The target is a helix-turn-helix protein of the AraC/XylS type from Actinomycetes, possibly one domain of a larger chain. Its site is a mostly helical surface where aromatic and aliphatic side chains lie among polar and charged ones. The binder is a nanobody of 125 residues.

Target sequence: MQLAFRRHLDLTPMAYLRQVRLGRAHEDLLAGGGPVTSVAHRWGYAHAGRFAVDYRRAYGVPPSETLRKNT

Starting nanobody: QVQLVESGGGSVQAGGSLRLSCAASGTTYRFQLAGWFRQAPGKEREGVAALNNVNGKTYYADSVKGRFTVSLDNAKNTVYLQMNSLKPEDTALYYCAAAHSFRDTDDLEGNMSYWGQGTQVTVSA

The predicted pose of the binder on its target:
Amino acid sequence: MQLAFRRHLDLTPMAYLRQVRLGRAHEDLLAGGGPVTSVAHRWGYAHAGRFAVDYRRAYGVPPSETLRKNT
Amino acid sequence: QVQLVESGGGSVQAGGSLRLSCAASGTTYRFQLAGWFRQAPGKEREGVAALNNVNGKTYYADSVKGRFTVSLDNAKNTVYLQMNSLKPEDTALYYCAAAHSFRDTDDLEGNMSYWGQGTQVTVSA
């Protein structure tokens, strides 16, 4: 049962790790921990632009906005 | 803080349909995970349906596949459950649940951060 739900939600080890890392980046930004480029690198993104696209898809706002609201 | 409020429950005859809504307030961030759970009297709460809002993938309990559809409106931060071909066995208190981020656990329930108070669905024969 639990395994079936993970497969249906595309929670393969790689997909899951990516989504957990985005969550960690979100927590860093909520804590005021920037800059955005450092957060992106810390959580496995070589390019801040790609991080911003993935982050906005996940959270609905750009990562710079989350950082700004918390600094 | 984040609050989830369900609506749309009620009584219906077997074969009927209901649409549950779950409105979120107190946040501007999208939920990465949203879903519905249910609990019948004397039974454990069980997962009914869930949506990974990042990739659009959905999960359904075997007992509701083909009859229920979960969806999320990001503009309204509102989660829906369309319930068709209802059976008396679907009678339960239905809870909305959501999370801004996935956790490191295999348990669907354990990944949820926010919970509604529940809405009653009663299906008569």
């Amino acid at each position: 049962m639990q395994l079936a739900f993970r497969r249906h939600l595309d929670l393969t080890p790689m997909a899951y790790l990516r989504q957990v890392r985005l969550g960690r980046a979100h927590e860093d930004l909520l804590a005021g921990g920037g800059p955005v480029t450092s957060v992106a690198h810390r959580w496995g993104y070589a390019h801040a632009g790609r991080f911003a696209v993935d982050y906005r898809r996940a959270y609905g706002v750009p990562p710079s906005e989350t950082l700004r609201k918390n600094t | 803080q984040v609050q989830l409020v369900e609506s749309g429950g009620g009584s219906v005859q077997a074969g009927g349909s209901l649409r549950l809504s779950c409105a979120a307030s107190g946040t501007t961030y999208r939920f990465q995970l949203a879903g519905w759970f249910r609990q019948a009297p004397g039974k454990e709460r069980e997962g009914v349906a869930a949506l990974n809002n990042v990739n659009g993938k959905t999960y359904y309990a075997d007992s509701v596949k083909g009859r229920f559809t979960v969806s999320l409106d990001n503009a309204k931060n509102t989660v829906y459950l369309q319930m068709n071909s209802l059976k008396p066995e679907d009678t339960a208190l239905y809870y909305c649940a959501a999370a801004h981020s996935f956790r490191d656990t295999d348990d669907l329930e354990g990944n949820m951060s926010y919970w509604g108070q529940g809405t009653q669905v009663t299906v008569s024969a």

Residues are numbered sequentially along each chain, not by an antibody scheme, and all mutations are in the nanobody. Every structure and every change in binding described here comes from computation, with no laboratory measurement.

At the start, the nanobody's CDR1 loop lies against the target's His26, Leu30 and the stretch around Tyr59. CDR2 meets target Leu9, Asp10 and Gln19, while CDR3 reaches target Phe5 and Tyr16. Each variant is built on the best design so far and compared with it.

## Variant 1: Y29I and D104L

Together, Y29I in CDR1 and D104L in CDR3 are predicted to diminish binding. The binder's Tyr29 spans target His26, Leu30, Tyr59, Val61 and Thr66, whereas isoleucine reaches only His26 and Tyr59. Leu104 gains contact with target Val20, but this probably cannot make up for losing a broad aromatic ring. The starting design stays.

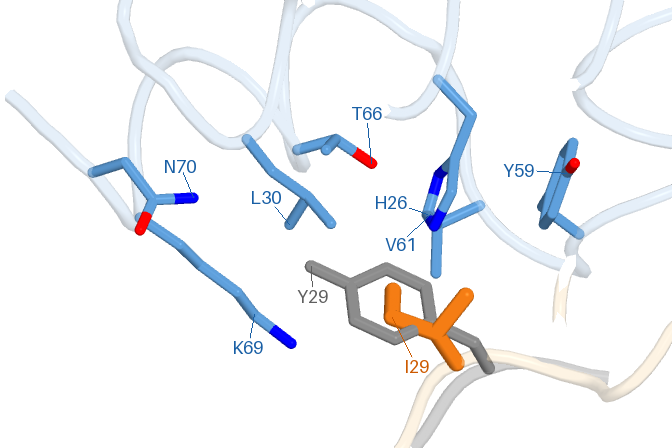
Y29I beside target His26, Leu30 and Tyr59, with the old side chain gray, the new one orange and target residues blue. Only one of the repeated predictions is pictured each time, with dashes for its possible hydrogen bonds; the text follows the consensus of the predictions, so the two can differ.

## Variant 2: Q32L and N55T

With Q32L in CDR1 and N55T in CDR2, predicted binding is greatly reduced. In the starting design, Gln32 hydrogen-bonds to target Tyr59, and Asn55 to the backbone of target Leu9. The variant cannot be placed reliably on the target, so there are no new contacts to interpret, and it is dropped.

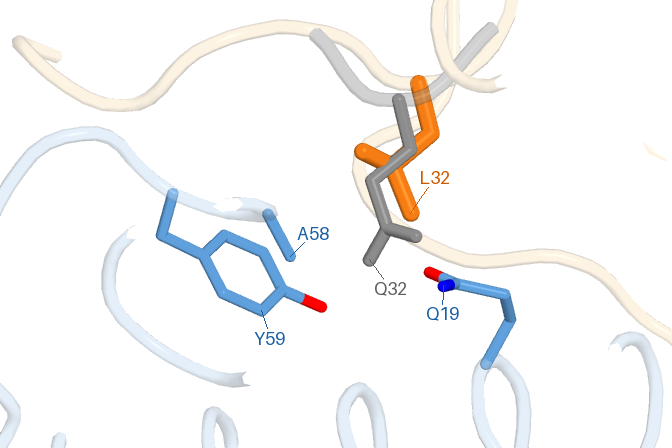
Q32L with target Gln19, Ala58 and Tyr59.

## Variant 3: L108M

L108M in CDR3 leaves predicted binding essentially unchanged. Leu108 rests against target Phe5, while the more flexible methionine finds no consistent partner. That contact seems to matter little here, and leucine is retained.

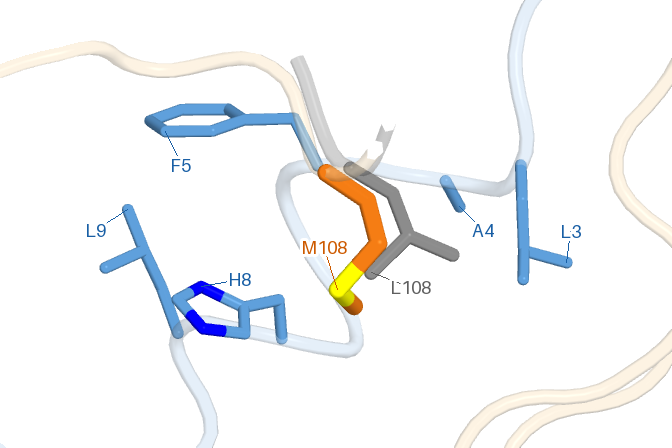
L108M near target Phe5, His8 and Leu9.

## Variant 4: N55W and T105K

The pair N55W in CDR2 and T105K in CDR3 is predicted to boost binding. Asn55 offers a hydrogen bond to the backbone of target Leu9. Tryptophan instead lies across target Leu11, Ala15 and Arg18, and hydrogen-bonds to Gln19 and the Ala15 backbone. At position 105, a backbone hydrogen bond to target Tyr16 gives way to packing against it.

The large indole ring, able both to cover surface and to donate a hydrogen bond, is a plausible source of the gain, though the mutations are not separated. Both are carried forward in the best design so far.

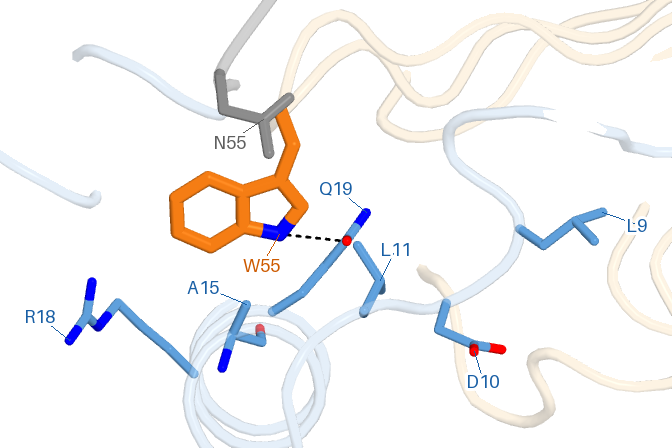
N55W among target Leu11, Ala15, Arg18 and Gln19.

## Variant 5: Q32F and S101K

A variant with Q32F and the CDR3 mutation S101K is predicted to bind far worse. Gln32 now hydrogen-bonds to target Gln19 and Tyr59, which a phenyl ring cannot do; Phe32 simply leans on Gln19 and Ala58. Lys101 forms a salt bridge with target Glu27, which serine only grazes, but the binder's Trp55 loses its hydrogen bonds. A new charge pair evidently need not rescue a disturbed polar network. Neither mutation is kept.

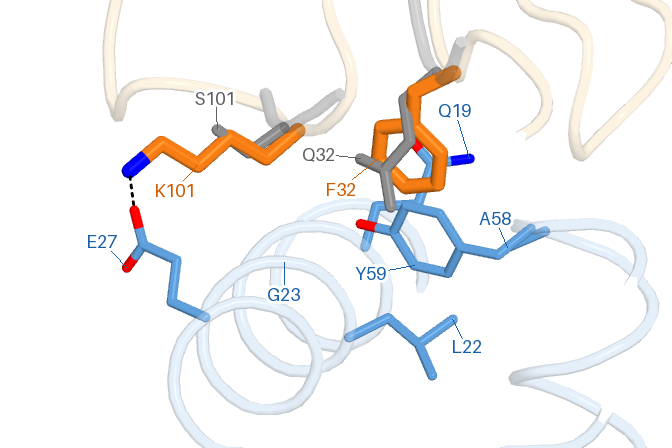
Q32F and S101K with target Gln19, Gly23, Glu27 and Tyr59.

## Variant 6: K105R and L108Y

Predicted binding is about the same with K105R and L108Y. Arginine, long and positive like lysine, keeps the contact with target Tyr16. Tyr108 still meets target Phe5 and adds Leu9, without evident benefit. The best design so far stands.

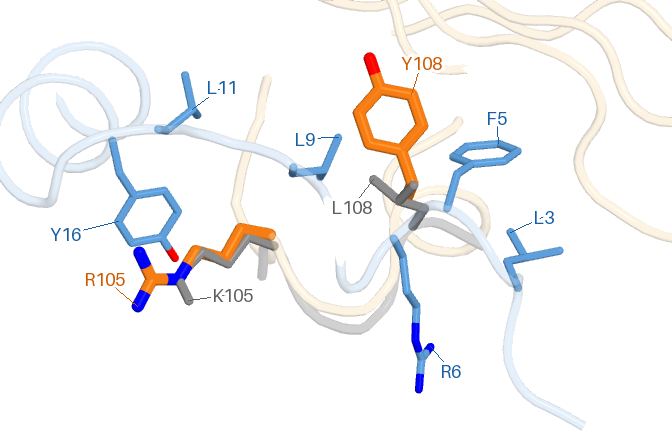
K105R and L108Y near target Phe5, Leu9 and Tyr16.

## Variant 7: Y29S and L108Y

Combining Y29S with L108Y is predicted to diminish binding sharply. Serine hydrogen-bonds to target His26 but is too short to cover Leu30, Val61 and Thr66 as tyrosine does. Tyr108 makes the same contacts as in variant 6, where it was tolerated, so the lost ring at position 29 is the likelier cause. The variant is discarded.

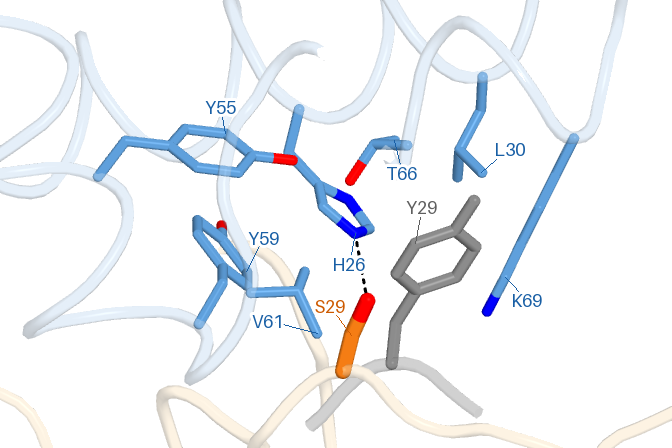
Y29S facing target His26, Leu30, Val61 and Thr66.

## Variant 8: Q32L and H100R

With Q32L and H100R in CDR3, the nanobody is predicted to bind much worse. Gln32 and the backbone of His100 both hydrogen-bond to target Tyr59 beforehand. Afterwards no dependable arrangement of the complex emerges, so the contacts cannot assign blame, although Q32L is shared with variant 2. Both mutations are rejected.

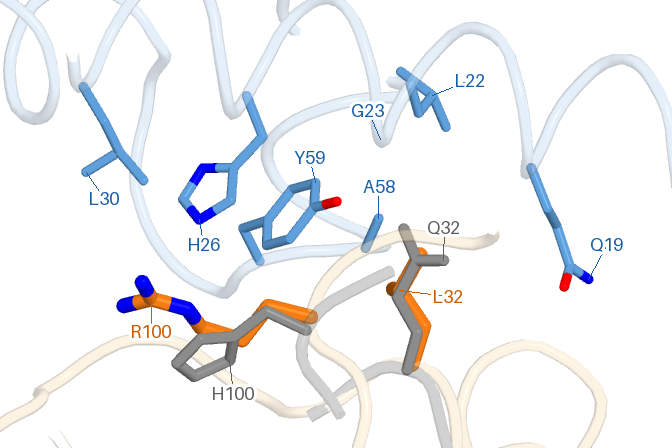
Q32L and H100R around target Gln19, His26 and Tyr59.

## Variant 9: Q32L and Y59W

Predicted binding is reduced by Q32L together with Y59W in CDR2. Leu32 touches target Ala58 and Tyr59 but cannot make glutamine's hydrogen bonds. The binder's own Tyr59 contacts target His8 and Leu9, and tryptophan keeps only His8. The nanobody shifts and Trp55 loses its hydrogen bonds, consistent with Gln32 helping to hold it in register. The variant is set aside.

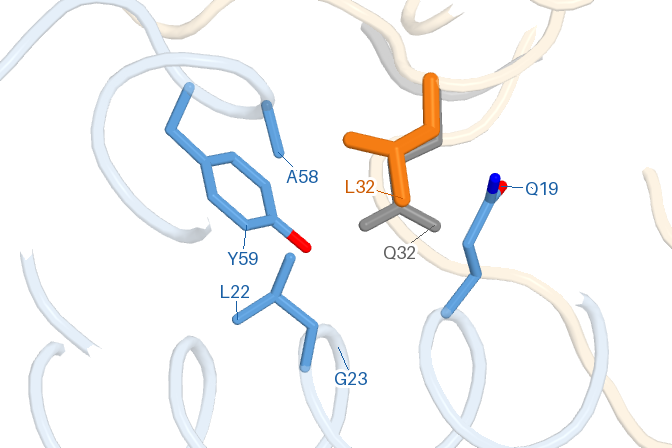
Q32L near target Gln19, Ala58 and Tyr59.

## Variant 10: K57R

K57R in CDR2 makes no appreciable difference to predicted binding. Arginine preserves lysine's contact with target Leu11 and adds a hydrogen bond to the backbone of target Asp10. Either long, basic side chain appears to suit this spot, and lysine stays.

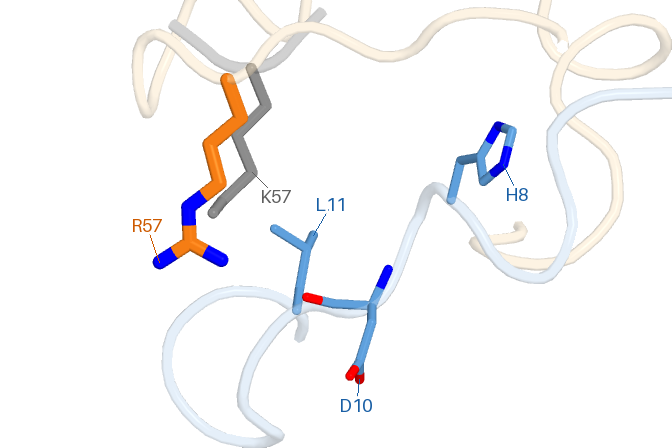
K57R beside target Asp10 and Leu11.

## Variant 11: N52Y

On its own, N52Y in CDR2 is predicted to diminish binding. Asn52 hydrogen-bonds to target Gln19, whereas tyrosine settles against target Leu9. The binder's Trp55 also loses its hydrogen bonds, and its Arg103 loses a salt bridge to target Glu27. The bulky ring probably unsettles neighbors that a small amide accommodates, and Asn52 is retained.

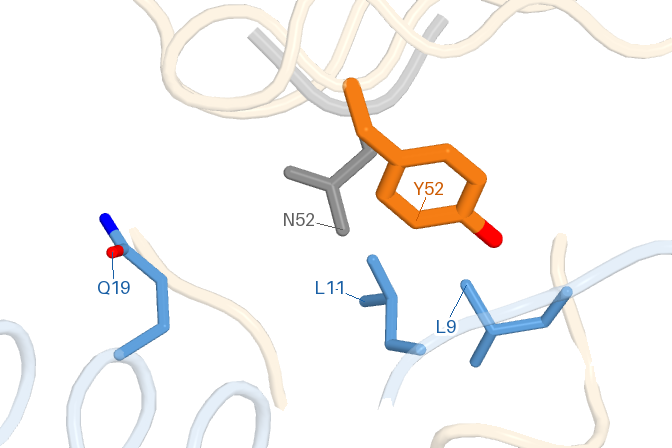
N52Y with target Leu9, Leu11 and Gln19.

## Variant 12: Y59F and K105S

The variant carrying Y59F and K105S is predicted to bind worse. Phe59 keeps tyrosine's contacts with target His8 and Leu9. Ser105 trades lysine's packing against target Tyr16 for hydrogen bonds from its own backbone to target Arg6 and Tyr16. The nanobody moves, and Trp55 leaves target Leu11. Which mutation drives this is unclear, and neither is adopted.

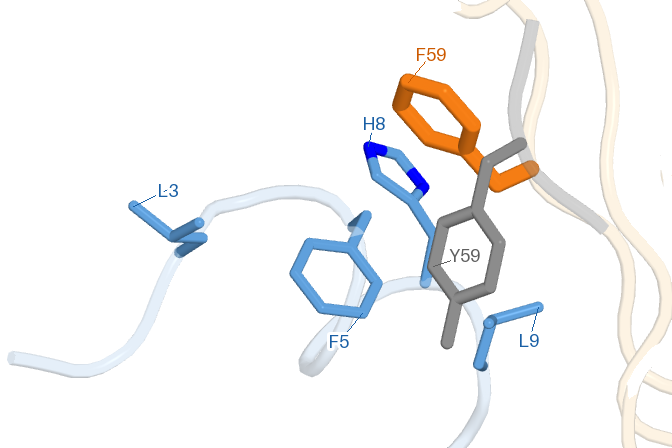
Y59F near target Phe5, His8 and Leu9.

## Variant 13: W55T

Predicted binding is reduced by W55T. Threonine merely brushes target Leu11 and Gln19, giving up tryptophan's hydrogen bonds and its coverage of Ala15 and Arg18. Made alone, this mutation shows that Trp55 matters to the prediction, probably because a short side chain cannot span the patch. Trp55 stays.

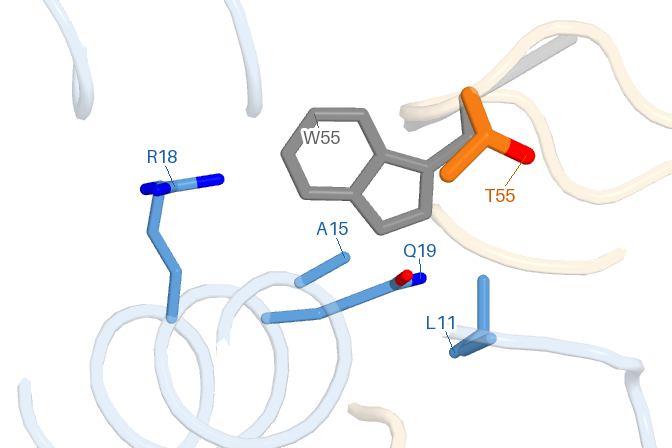
W55T opposite target Leu11, Ala15, Arg18 and Gln19.

## Variant 14: V54F

V54F in CDR2 is predicted to boost binding. Valine reaches only target Gln19. Phenylalanine extends to target Arg18, Leu22, Arg57 and Ala58 as well, and its backbone hydrogen-bonds to that Arg57. The ring seems to fill space between target helices, where leucine, alanine and the arginine stems offer nonpolar surface. Nearby, the binder's Gln32 exchanges its hydrogen bond to target Tyr59 for one to the Ala58 backbone. This becomes the best design so far.

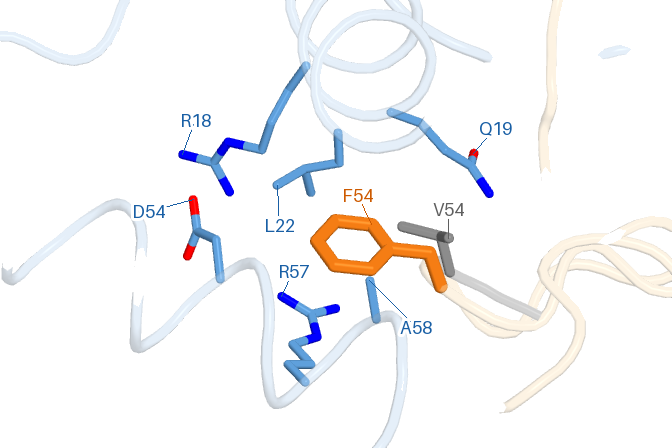
V54F among target Arg18, Gln19, Leu22, Arg57 and Ala58.

## Variant 15: W55T and K105P

W55T paired with K105P is predicted to diminish binding. Thr55 keeps target Leu11 but loses Ala15 and Arg18. Pro105 keeps target Tyr16 but loses Leu9, which lysine now touches. Since W55T was unfavorable alone, proline's share is uncertain. Neither mutation goes forward.

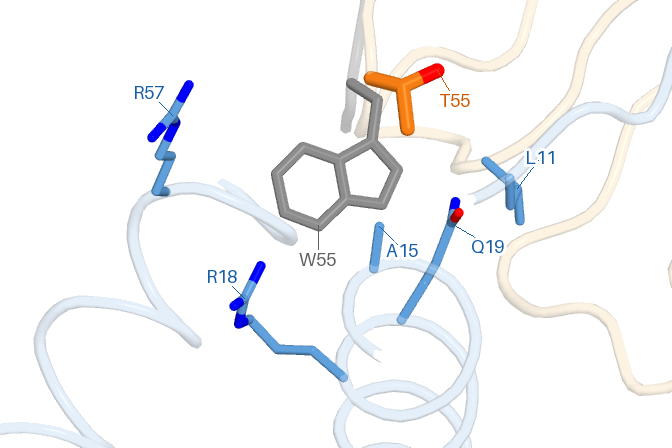
W55T near target Leu11, Ala15 and Arg18.

## Variant 16: W55T

With W55T alone, now alongside Phe54, the design is again predicted to bind worse. Of tryptophan's contacts only target Leu11 survives, and the hydrogen bond to the Ala15 backbone is gone. Phe54 apparently cannot stand in for its neighbor, so both rings are kept.

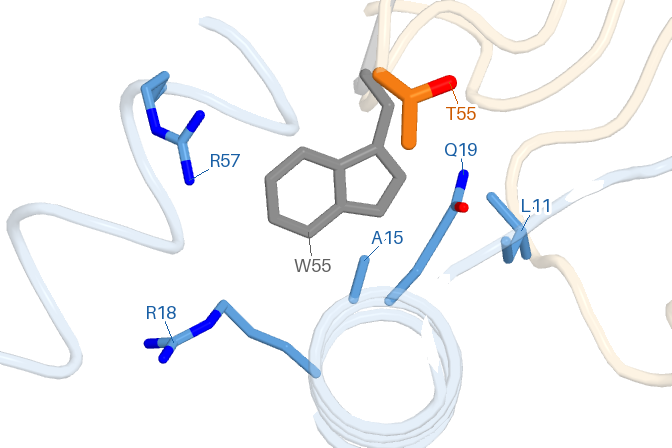
W55T with target Leu11, Ala15, Gln19 and Arg57.

## Variant 17: A50V and D104M

Predicted binding is improved by A50V in CDR2 with D104M. Ala50 contacts target Phe5, while valine only skims Leu9. Asp104 lightly touches target Tyr16, and methionine adds equally faint contacts with Val20 and Arg24. These direct contacts do not explain the gain. It may be indirect, since the binder's Leu33 and Phe102 now meet target Phe5, and Trp55 rests against target Gln19. Both mutations are kept, with neither credited alone.

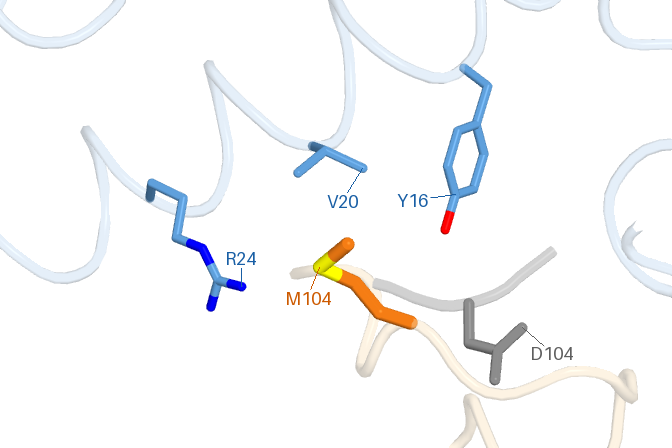
D104M near target Tyr16, Val20 and Arg24.

## The resulting design

Variant 17 is the best overall, carrying A50V, V54F, N55W, D104M and T105K. It is predicted to bind far better than the starting design, and its interface is modelled with confidence.

Final nanobody: QVQLVESGGGSVQAGGSLRLSCAASGTTYRFQLAGWFRQAPGKEREGVAVLNNFWGKTYYADSVKGRFTVSLDNAKNTVYLQMNSLKPEDTALYYCAAAHSFRMKDDLEGNMSYWGQGTQVTVSA

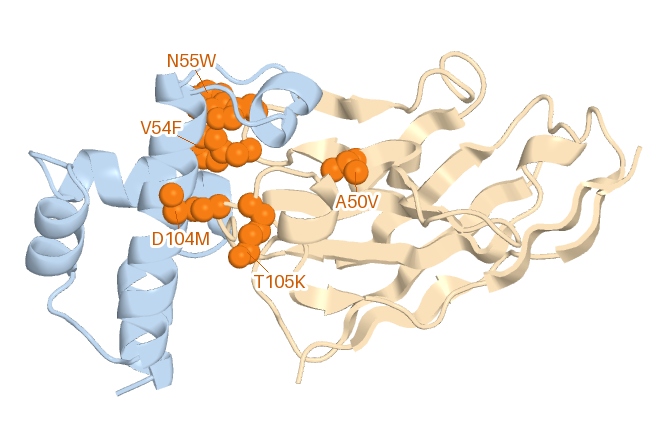
The final complex, with the target pale blue, the binder pale orange and side chains that differ from the start as orange spheres.

The predictions favor large aromatic side chains on the binder at three places: Phe54 against target Arg18, Leu22 and Ala58; Trp55 across target Leu11, Ala15 and Arg18; and Tyr29 over target His26, Leu30, Val61 and Thr66. Single mutations support the first two, while the case for Tyr29 rests on paired ones.

Around target Gln19, they favor amides that can hydrogen-bond, namely the binder's Asn52 and Gln32, although Gln32 was never changed alone. The binder's Arg30 also holds the target backbone at Arg57 and Tyr59, and its Leu33 and Phe102 cover target Phe5, but these residues were not varied. Binder positions 57 and 105 accept lysine or arginine, and position 108 tolerates several bulky side chains.

The changes to avoid, by these predictions, are shrinking the aromatic anchors, putting a bulky ring at position 52, and making position 32 nonpolar. An added hydrogen bond or salt bridge is worth little if the surrounding contacts are lost in making it.